# Side-chain replacements in a minibinder against a barstar domain protein

The starting design was a minibinder of 79 residues with four helices, modelled against a barstar (barnase inhibitor) domain-containing protein from Actinomycetes. All structures and changes in binding came from computational prediction, and none was measured in the lab.

Target sequence, which may be one domain of the protein: MTDSALVVDLRGRRIETLDGFWDAVTGPCGLPAWFGRNLDAWSDTIDGRGISAVVDRHPTLAVHVDRTGLFAGDRRDARALAATFDGVRNRLFVHPVRVRRHP

Starting design: RRRDERDRRRLSEDQFIRVFARHLGEDEDFVRDYFDRRVRRLGGDRSPEVRERIARRLLRQTSPEYRDRVEDYFDRLLN

Computed backbone of the complex, before any changes:
């Protein structure tokens, strides 16, 4: 087990859907070929552990995304995904994009 | 007489573990670990009903292709 967080930095990627999120985290999180691409599977992977050796090597997980696409509004899927992160062991950071003033 | 070989609740825990391990491409210790953690979360209950509930949860977390393989093999074991 390493001493540092697993940092999955997805800033700069346009993630429009949960499927796009699964695509983005598959490599960095070492998800198995049978990964079900759903919230229960994600929760078991990051919270339950015992699914991915990559995730399990780290004591904590930090995922960074921009407030775009899936994360831009008050979308049901974004809320459900955020709810899988406990805020202590597993954290999701949604970064505001710099707003250009529209005169 | 064993008239209903298709009752998945009659399969032993070890049979469930072997089927999942074979068809997910994982070793049996991996699947047993998953099962044991879920049993602990449910208060240590190892009844056939709880066992099937845990198996269904693992199937929901499994992509459709792998899930179908697992279910097909359960059917073969029960027939």
């Amino acid at each position: 087990m390493t001493d540092s967080a697993l940092v999955v930095d997805l800033r700069g990627r346009r993630i429009e859907t949960l499927d796009g999120f699964w695509d983005a985290v598959t490599g960095p999180c070492g998800l198995p070929a049978w990964f079900g691409r759903n919230l229960d599977a994600w929760s078991d992977t990051i919270d339950g552990r015992g699914i991915s050796a990559v995730v399990d090597r780290h004591p904590t997980l930090a995922v960074h995304v921009d407030r775009t696409g899936l994360f831009a509004g008050d979308r049901r899927d974004a809320r459900a995904l955020a709810a899988t992160f406990d805020g202590v062991r597993n954290r999701l950071f949604v970064h505001p994009v710099r707003v250009r003033r529209h005169p | 007489r064993r008239r209903d070989e298709r009752d998945r609740r009659r399969l032993s825990e070890d049979q469930f573990i072997r089927v999942f391990a074979r068809h997910l491409g994982e070793d049996e210790d991996f699947v047993r670990d998953y099962f044991d953690r879920r049993v602990r979360r449910l208060g240590g209950d190892r009844s056939p009903e709880v066992r099937e509930r845990i198996a269904r949860r693992l199937l929901r977390q499994t992509s459709p292709e792998y899930r179908d393989r697992v279910e097909d093999y359960f059917d073969r074991l029960l027939n």

The binder sat across a patch of target loops and a neighboring acidic helix. Binder residues L24, E26, F30, L58 and Y66 gathered around target W34, a loop tryptophan whose backbone was hydrogen bonded to that of binder S63. On the helix, target D44 formed salt bridges with binder R38 and R57 and hydrogen bonds with binder Y34 and Q61, while target D40 paired with binder R60. Binder F30, Y34 and R37 covered another target loop at G50 and I51.

Each step made one replacement in the running best, which at first was the starting design.

## Step 1: R37W

With R37W, the modelled interface deteriorated. The arginine, on binder helix 2, had rested against target G50. Tryptophan put a rigid, neutral double ring in place of a flexible, charged chain and may have fitted that loop poorly, but the variant could not be placed reliably enough to read its contacts. The starting design remained the running best.

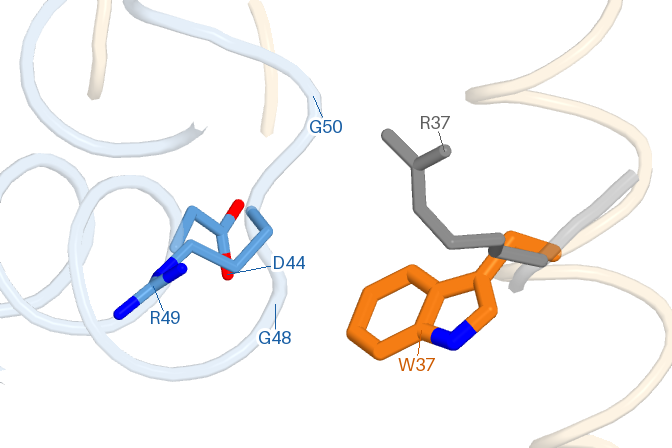
R37W laid onto the earlier design's pose, with the old side chain in gray, the new one in orange and target D44, G48, R49 and G50 in blue. Only one of the repeated predictions is pictured each time, with dashes for its possible hydrogen bonds; the text follows the consensus of the predictions, so the two can differ.

## Step 2: Y34E

Y34E was computed to be unfavorable. From binder helix 2, the tyrosine had made a hydrogen bond to target D44 and leaned on target I51. The prediction gave no dependable arrangement for the variant. Glutamate plausibly did harm both by removing a ring from a hydrophobic neighbor and by bringing negative charge toward an aspartate. The tyrosine was kept.

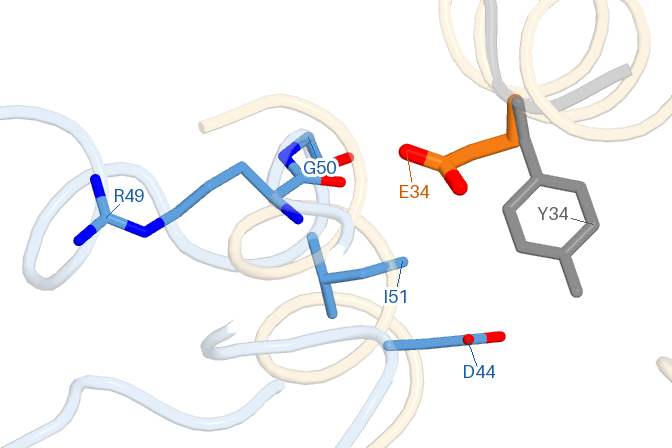
Y34E laid onto the earlier design's pose, beside target D44, R49, G50 and I51.

## Step 3: Y73E

Y73E brought a large predicted gain. Neither tyrosine nor glutamate at this position on binder helix 4 kept any steady contact with the target. Elsewhere, binder R38 gained a hydrogen bond to the backbone of target R49. The effect was presumably indirect, perhaps a change in how the binder's helices settled, although the contacts did not establish a cause. The variant became the running best.

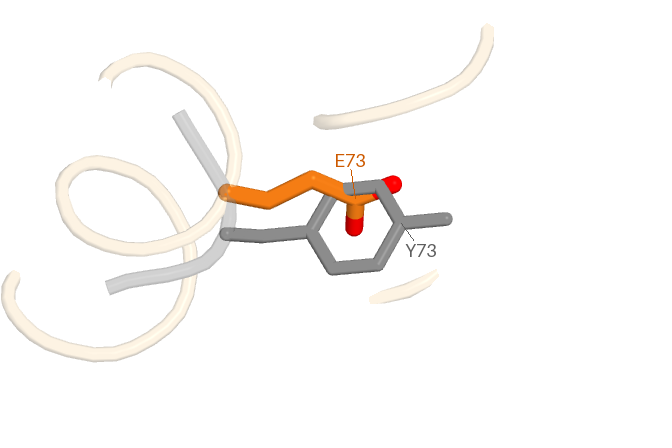
Y73E in close-up, with no target residue near enough to be drawn.

## Step 4: R37Y

Predicted affinity was much lower with R37Y. In the running best, binder R37 lay along target R49 and G50, whereas the tyrosine met target G48 instead. Together with step 1, this suggested that a slender, flexible arginine could follow the loop in a way that an aromatic ring could not, though the lost charge may also have mattered. The replacement was dropped.

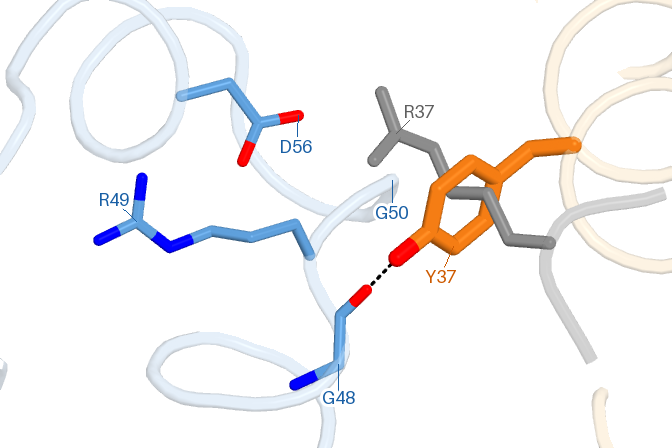
R37Y with target G48, R49, G50 and D56.

## Step 5: T62E

T62E was far inferior by the score. The threonine, in the binder loop between helices 3 and 4, had touched target W34, and with glutamate there the model found no trustworthy placement for the binder. A likely reason was the cost of crowding a carboxylate, which prefers water, against a largely nonpolar indole ring. The running best kept its threonine.

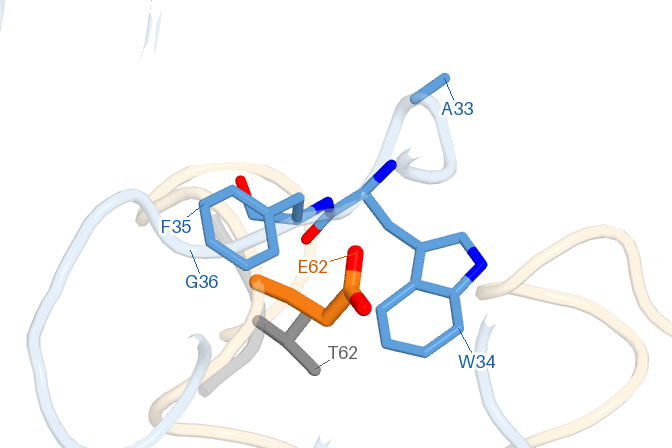
T62E laid onto the earlier design's pose, near target A33, W34, F35 and G36.

## Step 6: D27T

The modelled interface improved with D27T. This position lay in the binder loop between helices 1 and 2, and neither side chain engaged the target consistently, so the contacts did not explain the result. One possibility was an effect on the shape of the loop, where the adjacent binder E26 reached target W34. D27T was carried forward alongside Y73E.

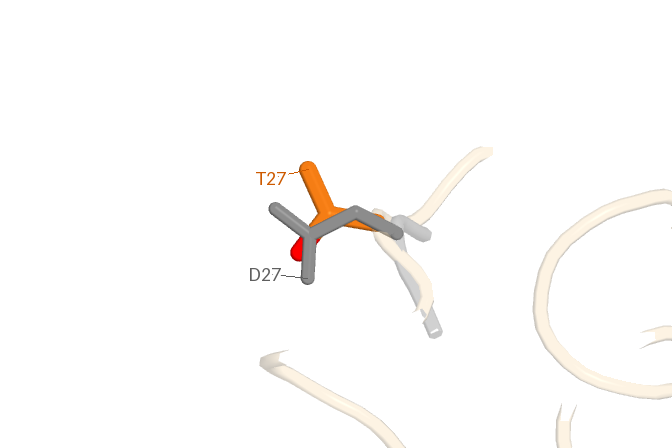
D27T in close-up, with no target residue within drawing range.

## Step 7: R37W

Made this time in the design carrying Y73E+D27T, R37W gave a large predicted loss. Like tyrosine before it, tryptophan exchanged the arginine's contacts with target R49 and G50 for contact with target G48. Its neighbors changed too: binder Y34 lost its hydrogen bond to target D44, and binder R38 no longer lay against target G48. The bulky ring therefore seemed to disturb the wider fit of helix 2. Arginine stayed in place.

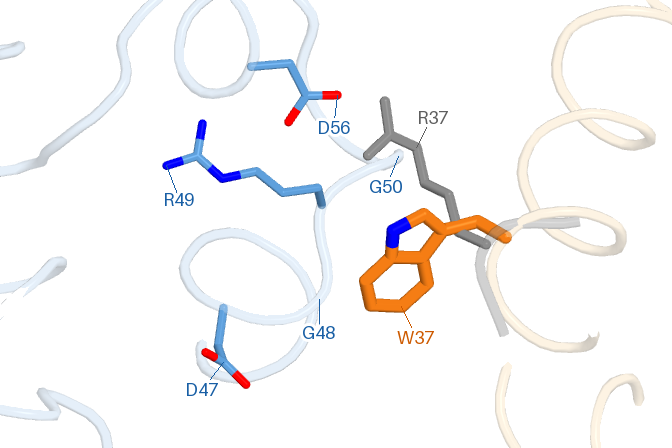
R37W with target D47, G48, R49, G50 and D56.

## Step 8: R38N

R38N lowered the predicted affinity. This arginine on binder helix 2 had formed a salt bridge with target D44, made hydrogen bonds to the backbones of target D44 and R49, and rested on target G48. Asparagine held none of these contacts. Although it can donate hydrogen bonds, it was probably too short to reach, and it had no charge to offer the aspartate. The running best was unchanged.

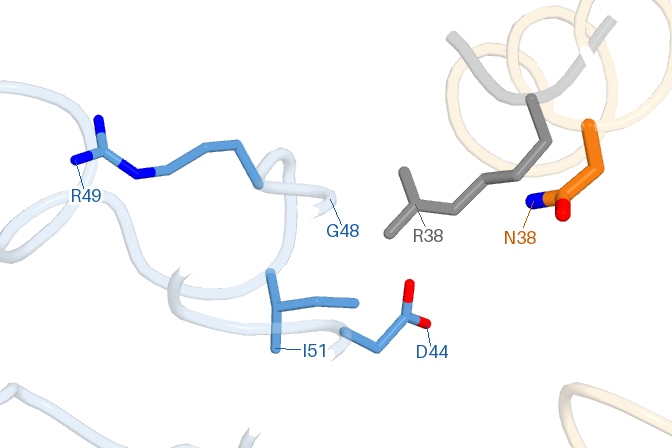
R38N with target D44, G48, R49 and I51.

## Step 9: Q61H

Q61H was computed to be favorable. On binder helix 3, histidine kept the same contacts as glutamine: a backbone hydrogen bond with target G36, packing against target D40, A41 and D44, and a hydrogen bond to that same D44. No new contact accounted for the difference, but a flat, less flexible ring may have sat more snugly against the target helix. Q61H joined Y73E+D27T in the running best.

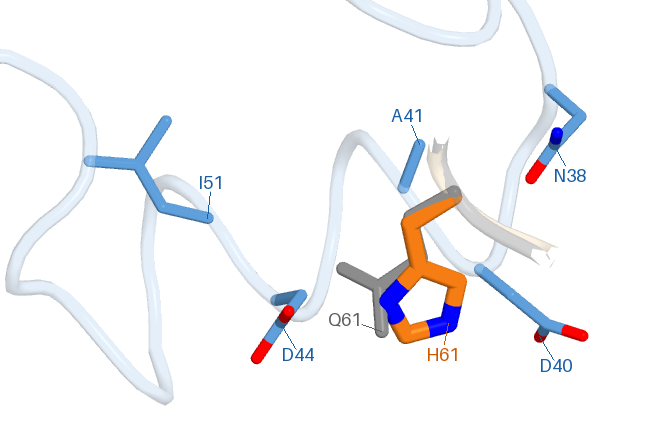
Q61H with target N38, D40, A41, D44 and I51.

## Step 10: R38G

R38G led to a predicted loss. Without a side chain, the position gave up its salt bridge to target D44, its hydrogen bonds to the target backbone and its contact with target G48. Binder R57 picked up a salt bridge to target D44, which apparently did not make up the difference. Glycine can also loosen a helix, but the similar result with asparagine pointed to the missing arginine as the common cause. The replacement was not kept.

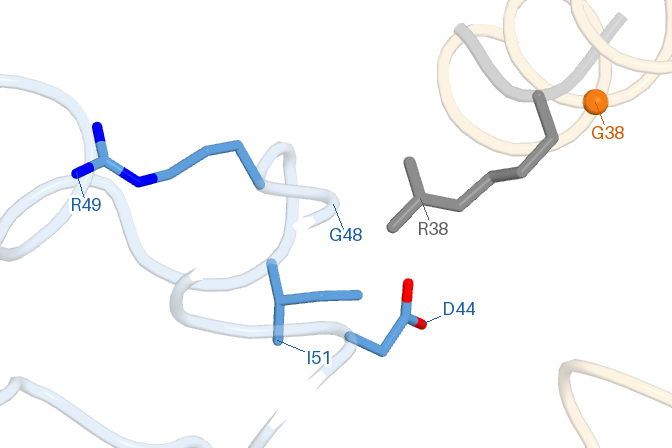
R38G with target D44, G48, R49 and I51.

## Step 11: L24P

The modelled interface deteriorated sharply with L24P. The leucine, on binder helix 1, had supplied a hydrophobic surface for target W34, and the variant's position on the target was too uncertain to interpret. Proline lacks both leucine's reach and the backbone amide hydrogen used in a helix, so lost packing and a distorted helix were both plausible causes. Leucine was retained.

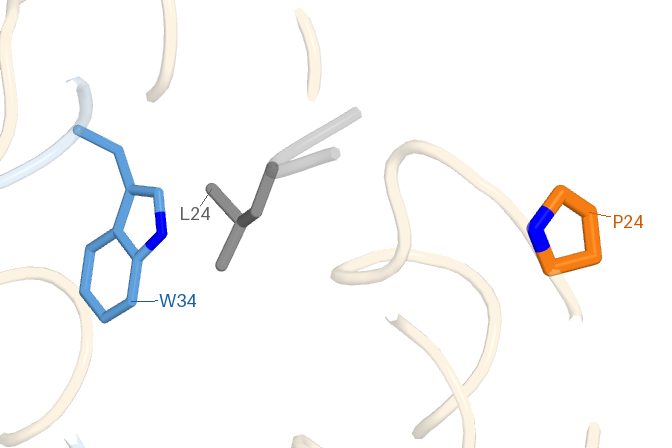
L24P laid onto the earlier design's pose, next to target W34.

## Step 12: S63E

S63E left predicted affinity about the same. This binder loop residue kept its backbone hydrogen bond with target W34, and the glutamate also packed against that tryptophan. Binder F30 gained contact with target G50, and binder R57 formed a salt bridge with target D44, yet these additions brought no clear benefit. The position's main contribution probably came from its backbone. The running best kept serine.

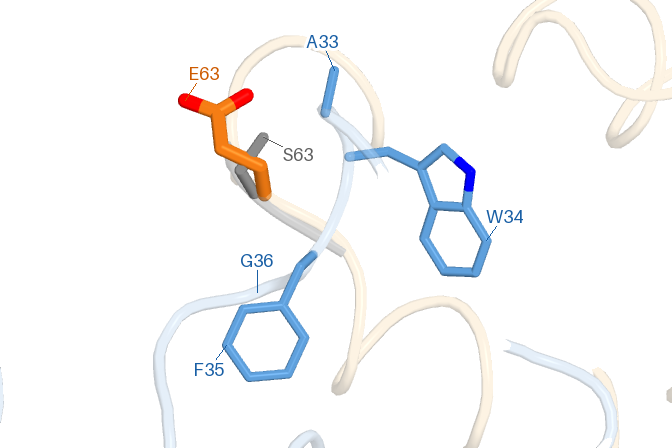
S63E with target A33, W34, F35 and G36.

## Step 13: T62I

T62I was computed to be roughly neutral. Isoleucine lay against target W34 as threonine had. Binder R38 gained a hydrogen bond to the backbone of target G48, while binder L58 lost touch with target W34. Threonine and isoleucine are both uncharged and branched near the backbone, which may be why either suited a site where glutamate did not. The replacement was not carried forward.

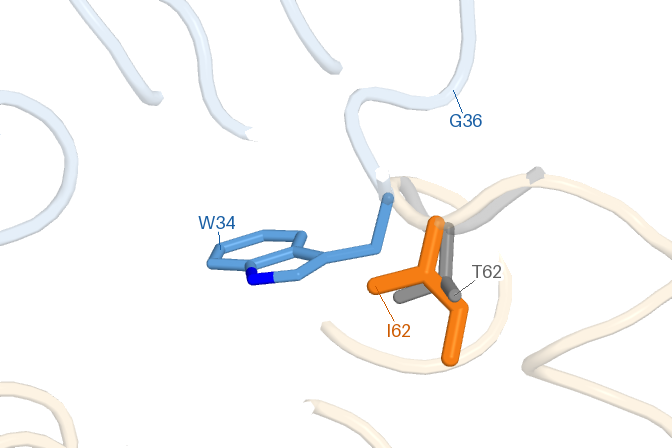
T62I with target W34 and G36.

## Step 14: H61F

By the score, H61F was about level with the running best. Phenylalanine preserved the backbone hydrogen bond with target G36 and the packing against target D40, A41 and D44, but lost the hydrogen bond to that aspartate. Since histidine had surpassed glutamine and phenylalanine matched histidine, the fit of a flat ring seemed to matter more here than a side-chain hydrogen bond. Histidine stayed.

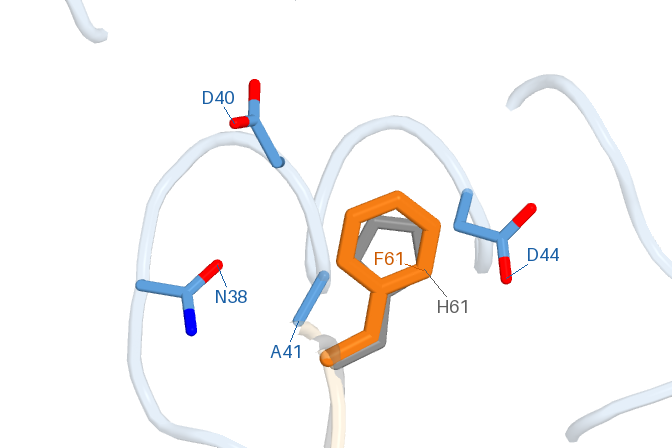
H61F with target N38, D40, A41 and D44.

## Step 15: L24Q

L24Q was computed to be strongly unfavorable. Glutamine still touched target W34, but contacts along binder helix 2 fell away: Y34 stopped packing against target D44, R37 left target G50, and R38 lost its hydrogen bond to the backbone of target D44. Binder R57 gained a salt bridge to that aspartate without rescuing the design. Taken with the proline result, this suggested that a nonpolar leucine beside the tryptophan helped to seat the whole binder. The variant was set aside.

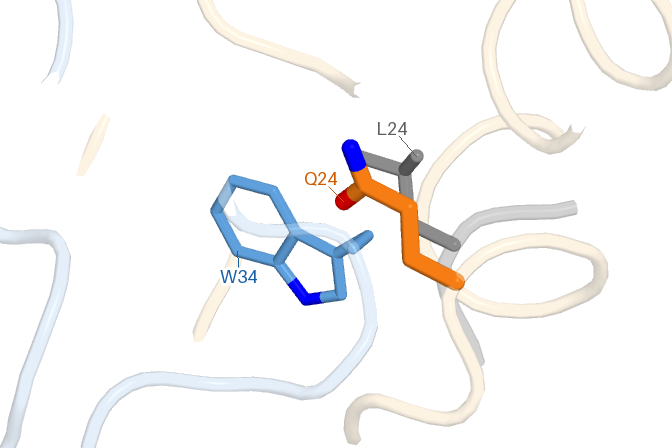
L24Q with target W34.

## Step 16: S63A

With S63A, the modelled interface neither improved nor deteriorated appreciably. Alanine maintained the backbone hydrogen bond with target W34 and also rested against it, and binder R38 gained a hydrogen bond to the backbone of target G48. Serine, glutamate and alanine thus performed alike, supporting the inference that this position worked through its main chain. The running best stood.

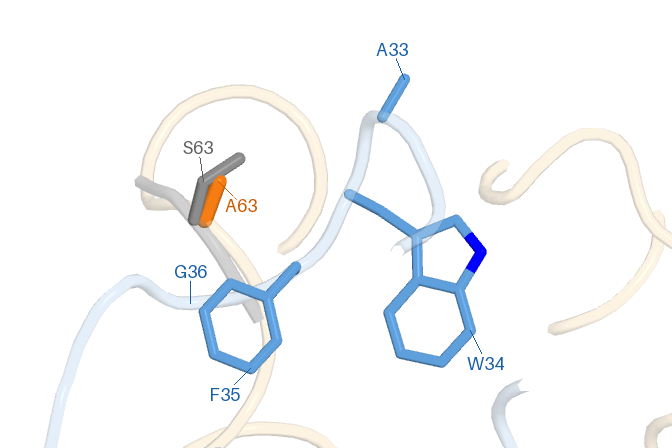
S63A with target A33, W34, F35 and G36.

## The overall best design

The best design carried Y73E+D27T+Q61H. It was far superior to the start by the score, and its interface was predicted with confidence.

Final sequence: RRRDERDRRRLSEDQFIRVFARHLGETEDFVRDYFDRRVRRLGGDRSPEVRERIARRLLRHTSPEYRDRVEDEFDRLLN

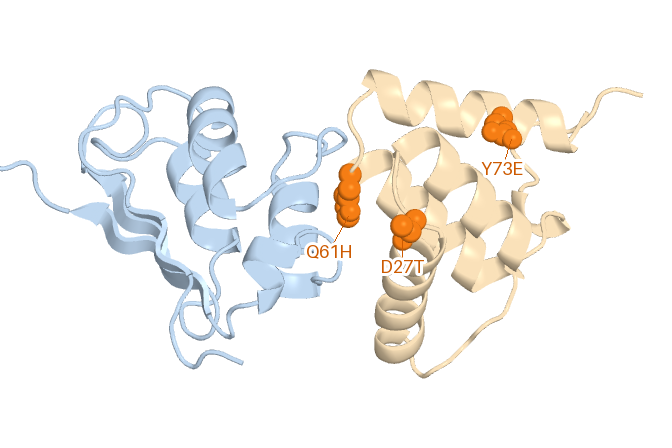
The whole final complex, with the target in pale blue, the binder in pale orange and the side chains changed by D27T, Q61H and Y73E as orange spheres.

## What this target wants from a binder

The predictions favored a largely nonpolar enclosure for target W34, built from binder L24, F30, L58, T62 and Y66, with a hydrogen bond from binder E26. Binder position 24 did best as leucine, and position 62 accepted an uncharged, branched threonine or isoleucine. The other residues of this group were never varied, so their roles rested on modelled contacts alone. Binder position 63 bonded through its backbone and tolerated each side chain tried.

Around target D44 and the loop from G48 to I51, the predictions favored tyrosine at binder position 34, long, positively charged arginines at 37 and 38, and a flat ring, either histidine or phenylalanine, at 61. Away from the interface, they preferred binder T27 and E73, for reasons the contacts left open.

The predictions weighed against acidic side chains at binder positions 34 and 62, aromatic bulk at 37, short neutral residues at 38, and proline or a polar amide at 24.